# Nanobody design against a Devosia DUF3617 family protein

Target, a DUF3617 family protein from Devosia (possibly a single domain): MKFLPLLAGLLLASPAAAQGTDPHTVLTLRGECQALAAGSEDLIDICAGEIMQVIYTDHRMELAIWTDSPSGRFLVFSGPATEDEAGLAQQIDLVIDGQDGSGNNNVDRAATGQCTLNGNPSEGPVQFTCEATDDAGNGYRFAFLTDGGVPENMLD

Starting nanobody (both chains are numbered sequentially, without an antibody numbering scheme): QVQLVESGGGLVQAGGSLRLSCAASERTLSLSNVGWFRQAPGKEREFVAAIRLFDGSTDYADSVKGRFTISRDNNKNTISLQMNSLKPEDTAVYYCAAQGLYGRGVKLESMDHWGQGTQVTVSS

Modelled complex:
């Protein structure tokens, strides 16, 4: 289903063609969860301490946040990102609430928000700070400090 | 769409070896947990082995531990299952399966994508 990215691209002036067709960078990062919340749910106690950052050739970023729940529940913050010497900022336009085996049954919602990273994970510990609100009014929060380990690039 | 294609099946005598391969379309095996499952006639599909995206760790069913080894190819688009010391009880159709991106489970109900299967027959 590609209707939502086309609408988000129009509203956000992002490139509309086949967004996220090829990942350019896929990093797995370990660290400490400091906050994880989805709507009325506080998920901090099951936050897995492991995340995946995917950056696509069109500069869209997806940040996948895993939980240790029996269902394998995960959250994804998706949206265009810009990078500079100070770090990275993602403008969230989509939140995915999914679980293992749900494939096409993930809950995808248009959203507004941002994630910021205050450095380069390859150069030491960095802080992720994310907030978003989806189109149903659910709030999302994520805060995560990486452990400073060398990120693994899964595409090399 | 993710497409998975198994190869390497066949007929082998007990005590023999086979190597199965699973080839995938782009973005699948390097971005997903991958597993091998099998189904003998009249039985339910069961877990055999898995390799995880995050740390490359592996899991095995008790019935195959020490005999089977799952590995990822150097090009990262192919996952293999080395099967040694085969027994007639290993006779089954073997399936490669993968989760969608971001999934972490390796159980049967966690798999989103499945290959067509390859027959392994172990004769006594």
């Amino acid at each position: 289903m590609k209707f939502l990215p086309l609408l988000a691209g129009l509203l956000l002036a992002s490139p509309a063609a086949a967004q996220g067709t090829d990942p350019h960078t896929v990093l797995t990062l370990r660290g400490e969860c400091q906050a994880l919340a989805a709507g009325s749910e506080d998920l901090i106690d099951i936050c897995a301490g492991e995340i995946m950052q995917v950056i696509y050739t069109d500069h869209r970023m997806e940040l996948a946040i895993w939980t240790d729940s029996p269902s394998g529940r995960f959250l994804v913050f998706s949206g265009p990102a810009t990078e500079d010497e100070a770090g990275l900022a993602q403008q969230i336009d989509l939140v995915i609430d999914g679980q293992d085996g749900s494939g096409n049954n993930n809950v995808d919602r248009a959203a507004t928000g941002q994630c910021t990273l205050n450095g380069n994970p390859s150069e030491g510990p960095v802080q992720f700070t994310c907030e978003a609100t989806d189109d149903a009014g659910n709030g999302y929060r994520f805060a995560f400090l990486t452990d400073g380990g060398v990120p693994e690039n899964m595409l090399d | 769409q993710v497409q998975l294609v198994e190869s390497g099946g066949g007929l082998v005598q007990a005590g023999g070896s086979l190597r199965l391969s699973c080839a995938a379309s782009e973005r699948t095996l390097s971005l997903s947990n991958v597993g091998w499952f099998r189904q003998a006639p009249g039985k339910e599909r069961e877990f055999v082995a898995a390799i995880r995206l995050f740390d490359g760790s592996t899991d095995y069913a008790d019935s195959v531990k020490g005999r089977f080894t799952i590995s990822r190819d150097n090009n990262k688009n192919t996952i293999s299952l080395q099967m040694n010391s085969l027994k007639p009880e290993d006779t089954a159709v073997y399936y490669c399966a993968a989760q969608g991106l971001y999934g972490r489970g390796v159980k049967l109900e966690s798999m989103d994508h499945w290959g067509q299967g390859t027959q392994v027959t172990v004769s006594s």

All structures and binding effects here were predicted computationally, and none was measured in an experiment.

## Variant 1

Mutating the nanobody's Leu53 to Pro in CDR2 and Leu101 to Tyr in CDR3 weakened predicted binding relative to the starting design, which remained the baseline. Neither sequence could be placed reliably on the target, so no contact explained the loss, and the two mutations could not be judged separately.

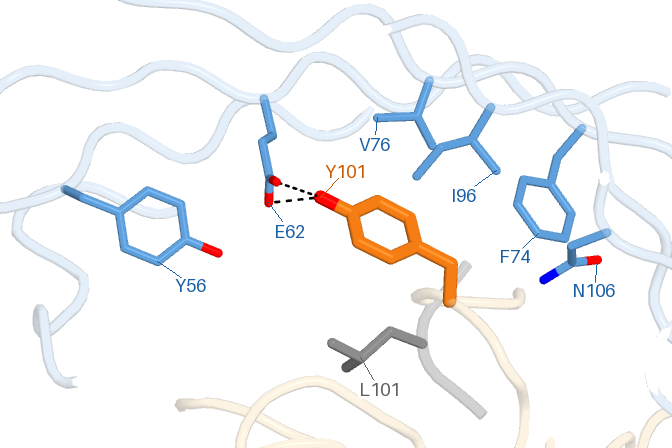
Leu101 to Tyr, with the old side chain in gray, the new one in orange and target residues including Tyr56, Glu62 and Phe74 in blue. Each close-up shows one of several predicted models, with close polar atoms joined by dashes; the text goes by what most predictions agree on, which may be fewer bonds.

## Variant 2

With Gly103 to Phe in the nanobody's CDR3, the modelled interface deteriorated, and the mutation was dropped. Glycine permits backbone angles that phenylalanine disfavors, but the binding position was too uncertain to show whether that mattered.

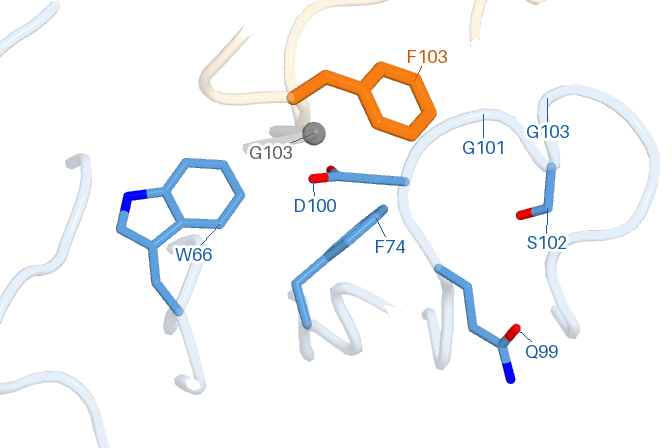
Gly103 to Phe, shown with target Trp66, Phe74 and Gln99 through Gly103.

## Variant 3

Arg27 to Tyr in CDR1 left predicted binding about the same, so the baseline stood. Exchanging a positive charge for an aromatic ring did not settle the nanobody onto the target.

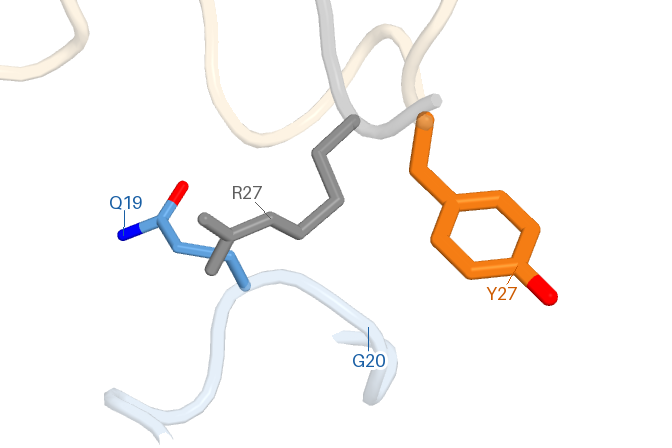
Arg27 to Tyr near target Gln19 and Gly20, with the old nanobody overlaid on the new pose.

## Variant 4

Predicted binding was weaker after Tyr102 to Ile in CDR3, which was not kept. Isoleucine is hydrophobic but lacks tyrosine's ring and hydroxyl, though neither model was firm enough to tie those features to contacts.

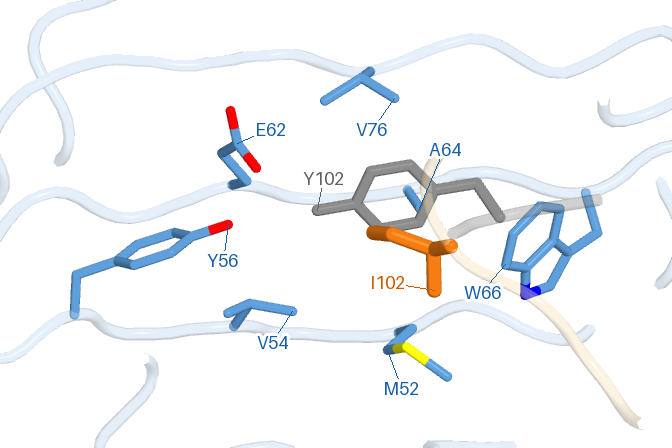
Tyr102 to Ile, shown with target Met52, Val54, Glu62 and Trp66.

## Variant 5

Two CDR3 mutations, Tyr102 to Trp and Ser110 to His, together made the modelled interface worse and were discarded. Both enlarged the side chain, but the docking stayed uncertain and either could have been responsible.

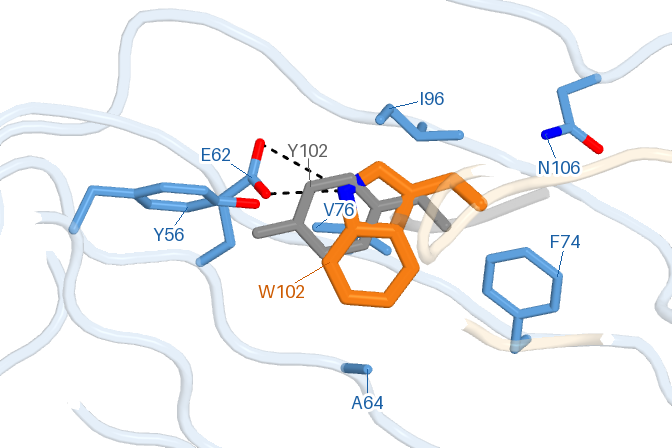
Tyr102 to Trp near target Tyr56, Glu62 and Phe74, with the old nanobody overlaid on the new pose.

## Variant 6

Tyr102 to Lys lowered predicted binding, and the baseline kept its tyrosine. A flexible, positively charged chain replaced the flat ring in CDR3, with no dependable contacts to account for the result.

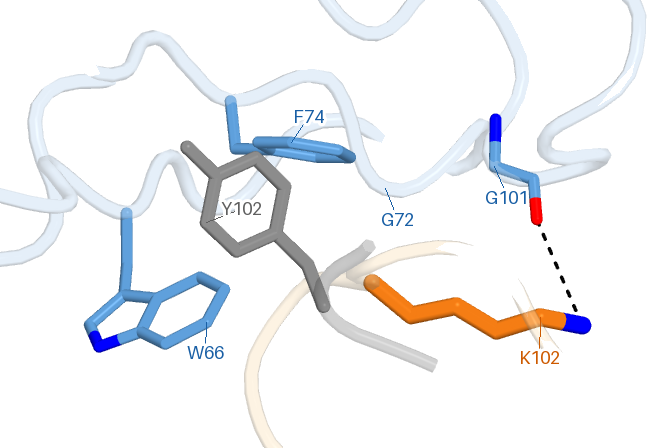
Tyr102 to Lys near target Trp66, Gly72 and Phe74, with the old nanobody superposed on the new pose.

## Variant 7

Combining Asp55 to Arg in CDR2 with Tyr102 to Ser in CDR3 gave weaker predicted binding, and neither was retained. One reversed a charge and the other removed a ring while keeping a hydroxyl. Their effects could not be separated, and the complex remained poorly defined.

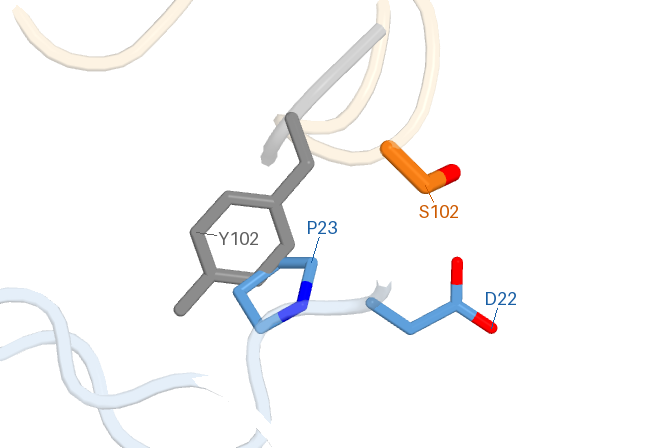
Tyr102 to Ser near target Asp22 and Pro23, with the old nanobody overlaid on the new pose.

## Variant 8

The modelled interface deteriorated with Tyr102 to Arg, leaving the baseline unchanged. Arginine has a planar end that can stack on rings, but it is charged, and no trustworthy binding arrangement emerged with it.

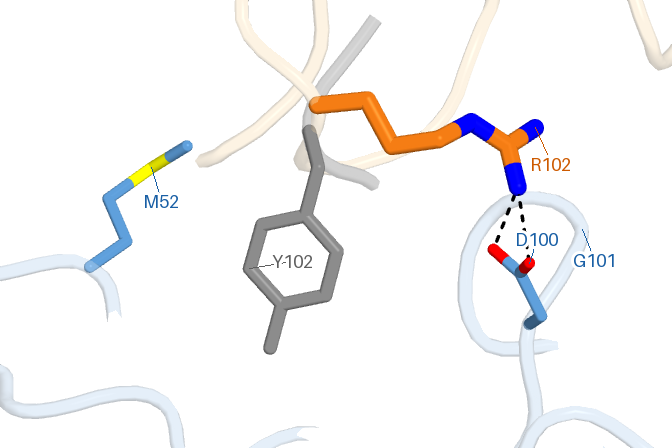
Tyr102 to Arg near target Met52, Asp100 and Gly101, with the old nanobody superposed on the new pose.

## Variant 9

Tyr102 to Leu reduced predicted binding and was set aside. The pose was still uncertain, but together with the isoleucine result this suggested that hydrophobicity alone was not enough at this CDR3 position.

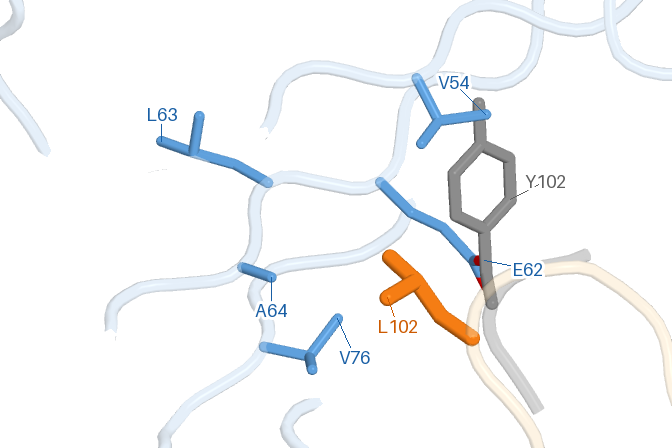
Tyr102 to Leu near target Val54, Glu62 and Val76, with the old nanobody overlaid on the new pose.

## Variant 10

After Asp55 to Trp in CDR2, predicted binding was weaker, so the aspartate stayed. A large ring replaced a small acidic group, with no reliable contacts to explain the decline.

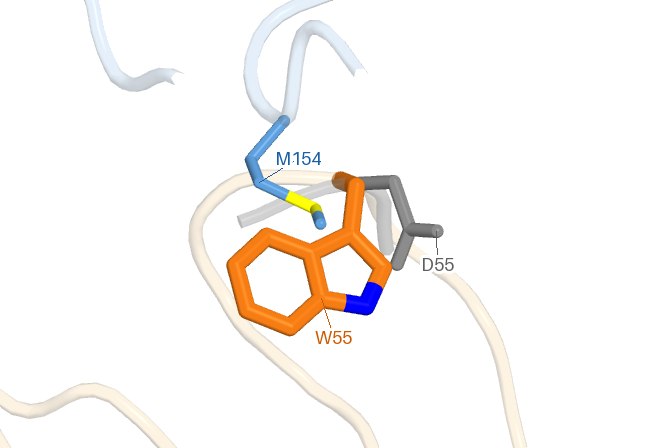
Asp55 to Trp near target Met154, with the old nanobody superposed on the new pose.

## Variant 11

Arg104 to Pro in CDR3 worsened the modelled interface and was not adopted. Proline removes the charge and the backbone NH and restricts the loop. The unsettled models could not distinguish these possible causes.

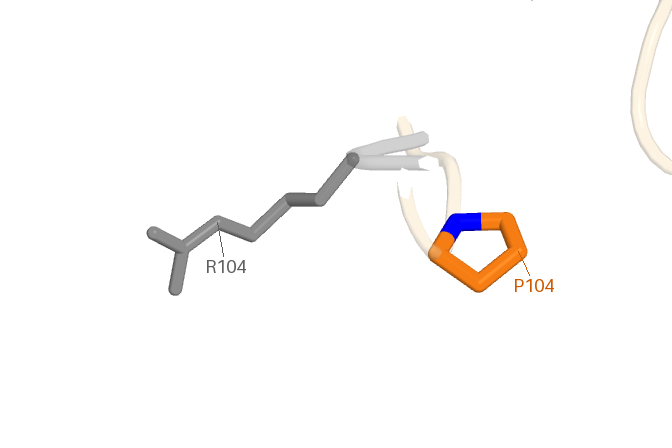
Arg104 to Pro, with the old nanobody overlaid on the new pose and no target residue close enough to draw.

## Variant 12

With Tyr102 to Asn, predicted binding fell, and the starting design remained the baseline. Asparagine can form hydrogen bonds but offers little nonpolar surface. Its placement was too uncertain for a structural explanation.

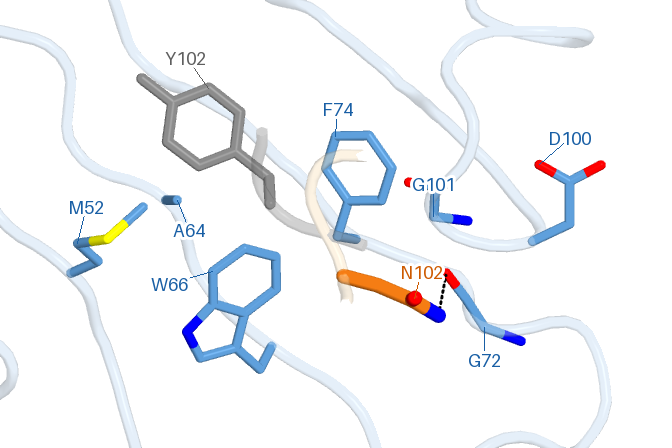
Tyr102 to Asn, shown with target Met52, Trp66, Phe74 and Asp100.

## Variant 13

Arg27 to Lys in CDR1 and Thr58 to Arg in CDR2 together made predicted binding far stronger, and this variant became the baseline. The nanobody now adopted a well-defined position on the target. Its Lys27 lay against target Asp22, while its Arg58 had no consistent contact with the target.

Lysine suits an acidic neighbor, but the original arginine was also positive, so charge alone could not explain the gain. Arg58 might have acted indirectly, and neither mutation could be credited on its own.

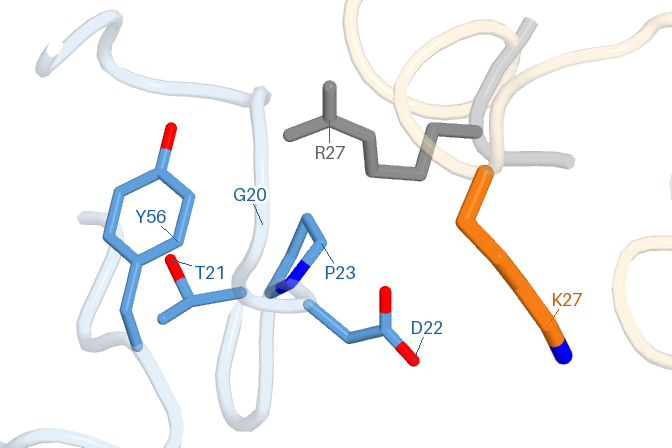
Arg27 to Lys, shown with target Gly20, Thr21, Asp22, Pro23 and Tyr56.

## Variant 14

The modelled interface improved with Ser30 to Trp in CDR1, which joined the baseline. Serine had only grazed target Pro23 and Leu155, whereas tryptophan packed against Leu155. A larger hydrophobic side chain plausibly covered this nonpolar patch better.

Contacts also shifted in CDR3. The backbones of nanobody Val106 and Lys107 gained hydrogen bonds to target Asp100, and Val106 met target Gly72, while nanobody Gln99 lost its hydrogen bond to Asp100. The gain therefore may not have been purely local.

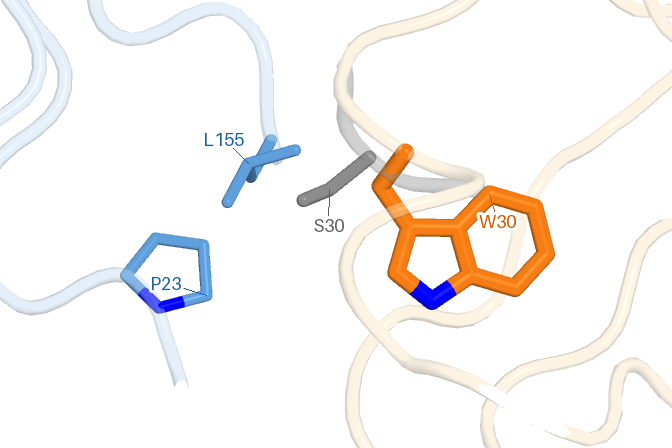
Ser30 to Trp beside target Pro23 and Leu155.

## Variant 15

Tyr102 to Gly in CDR3 made predicted binding much weaker, and the baseline was retained. The tyrosine had packed against target Met52, Val54, Glu62, Ala64, Phe74 and Val76, all on β-strands. It had also formed a hydrogen bond to target Glu62 and, through its backbone, another to target Trp66. With glycine, the complex no longer had a reliable pose.

Tyrosine appeared to act as an anchor, with its ring covering a mostly hydrophobic surface and its hydroxyl suited to the glutamate. No replacement tried here offered both features, which could also explain the earlier losses at this position.

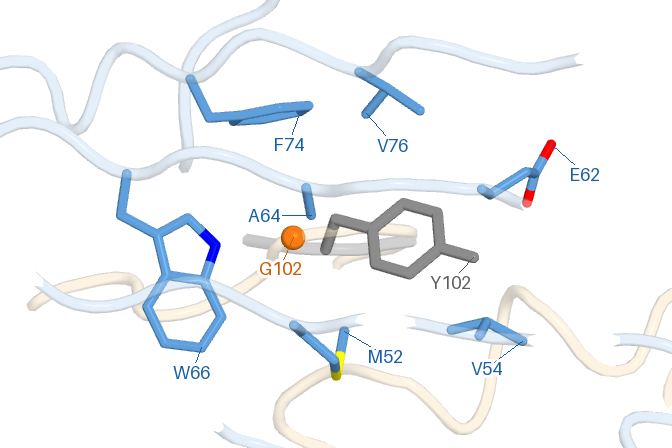
Tyr102 to Gly, shown with target Met52, Val54, Glu62, Ala64, Trp66, Phe74 and Val76.

## Variant 16

Trp30 to Ile in CDR1 strengthened predicted binding and was carried into the baseline. Tryptophan had rested on target Leu155, while isoleucine engaged both Leu155 and Pro23. The compact, branched side chain probably fitted this patch better than either the small, polar serine or the broad indole ring.

Elsewhere, nanobody Gln99 gained contact with target Gly101. Packing was lost between nanobody Val106 and target Gly72, and between nanobody Lys107 and target Asp100, although both backbone hydrogen bonds to Asp100 survived.

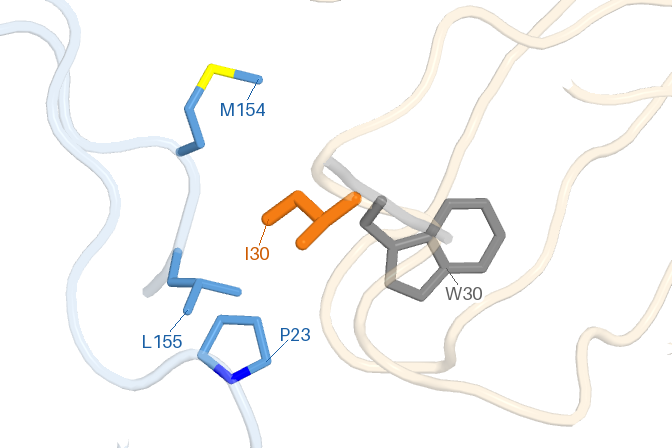
Trp30 to Ile beside target Pro23, Met154 and Leu155.

## Variant 17

With Lys27 to Asn in CDR1, the modelled interface deteriorated sharply, so lysine stayed. It had contacted target Asp22, whereas the shorter, neutral asparagine found no steady partner. Nanobody Thr28 also lost contact with target Pro23, framework Asn74 lost its hydrogen bond to the backbone of target Met154, and Gln99 came away from target Gly101. A new contact between nanobody Asp112 and target Gly103 did not compensate.

These scattered losses suggested that Lys27 helped hold CDR1 and its surroundings in place, perhaps through its reach and charge together.

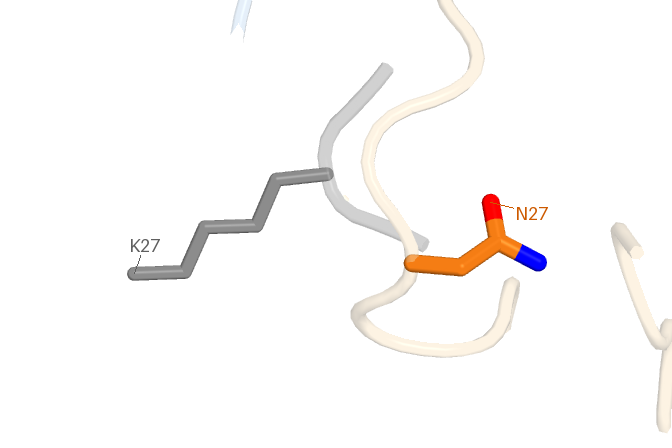
Lys27 to Asn, with the old nanobody superposed on the new pose and no target residue close enough to draw.

## Final design

The best design was variant 16, carrying Arg27 to Lys, Ser30 to Ile and Thr58 to Arg. Its interface was modelled with confidence, and its predicted binding was far stronger than that of the starting nanobody.

Final sequence: QVQLVESGGGLVQAGGSLRLSCAASEKTLILSNVGWFRQAPGKEREFVAAIRLFDGSRDYADSVKGRFTISRDNNKNTISLQMNSLKPEDTAVYYCAAQGLYGRGVKLESMDHWGQGTQVTVSS

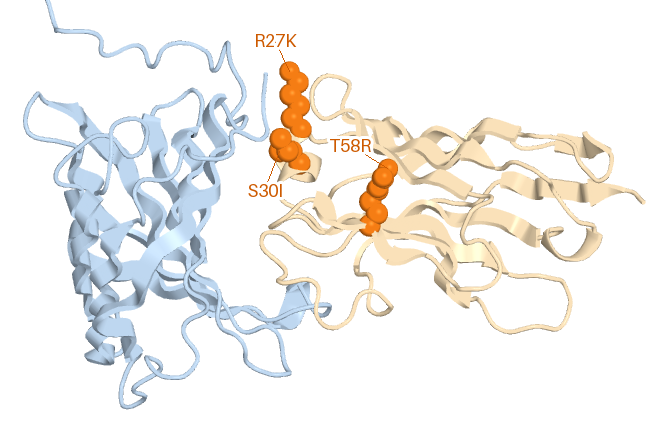
The final complex, with the target in pale blue, the nanobody in pale orange and side chains that differ from the start as orange spheres.

## What the predictions favored

At the center of the interface, the predictions favored tyrosine at nanobody position 102, spanning the target's hydrophobic strands and bonding to Glu62. Nanobody Arg104 formed salt bridges with target Glu50 and Asp68 and packed against Trp66, while the backbone of nanobody residues 104 to 107 bonded to target Asp100. In CDR1, the preferred side chains were lysine at 27, beside target Asp22, and a medium-sized hydrophobic one at 30, against target Pro23 and Leu155. Arg58 accompanied the large gain, but its own contribution remained unknown.

Several supporting contacts were never tested by a single mutation. Nanobody Leu31 covered target Val26 and Val54, and nanobody Leu53 and Phe54 both met target Trp66. Framework Asn74 and Asn75 bonded to the target's C-terminal end, and nanobody Asp112 bonded to the backbone of target Ser102 and Gly103.

The predictions argued most strongly against removing the Tyr102 side chain or replacing Lys27 with asparagine. They also disfavored aliphatic, basic or small polar residues at 102 and, in the poorly defined starting complex, phenylalanine at 103, proline at 104 and tryptophan at 55.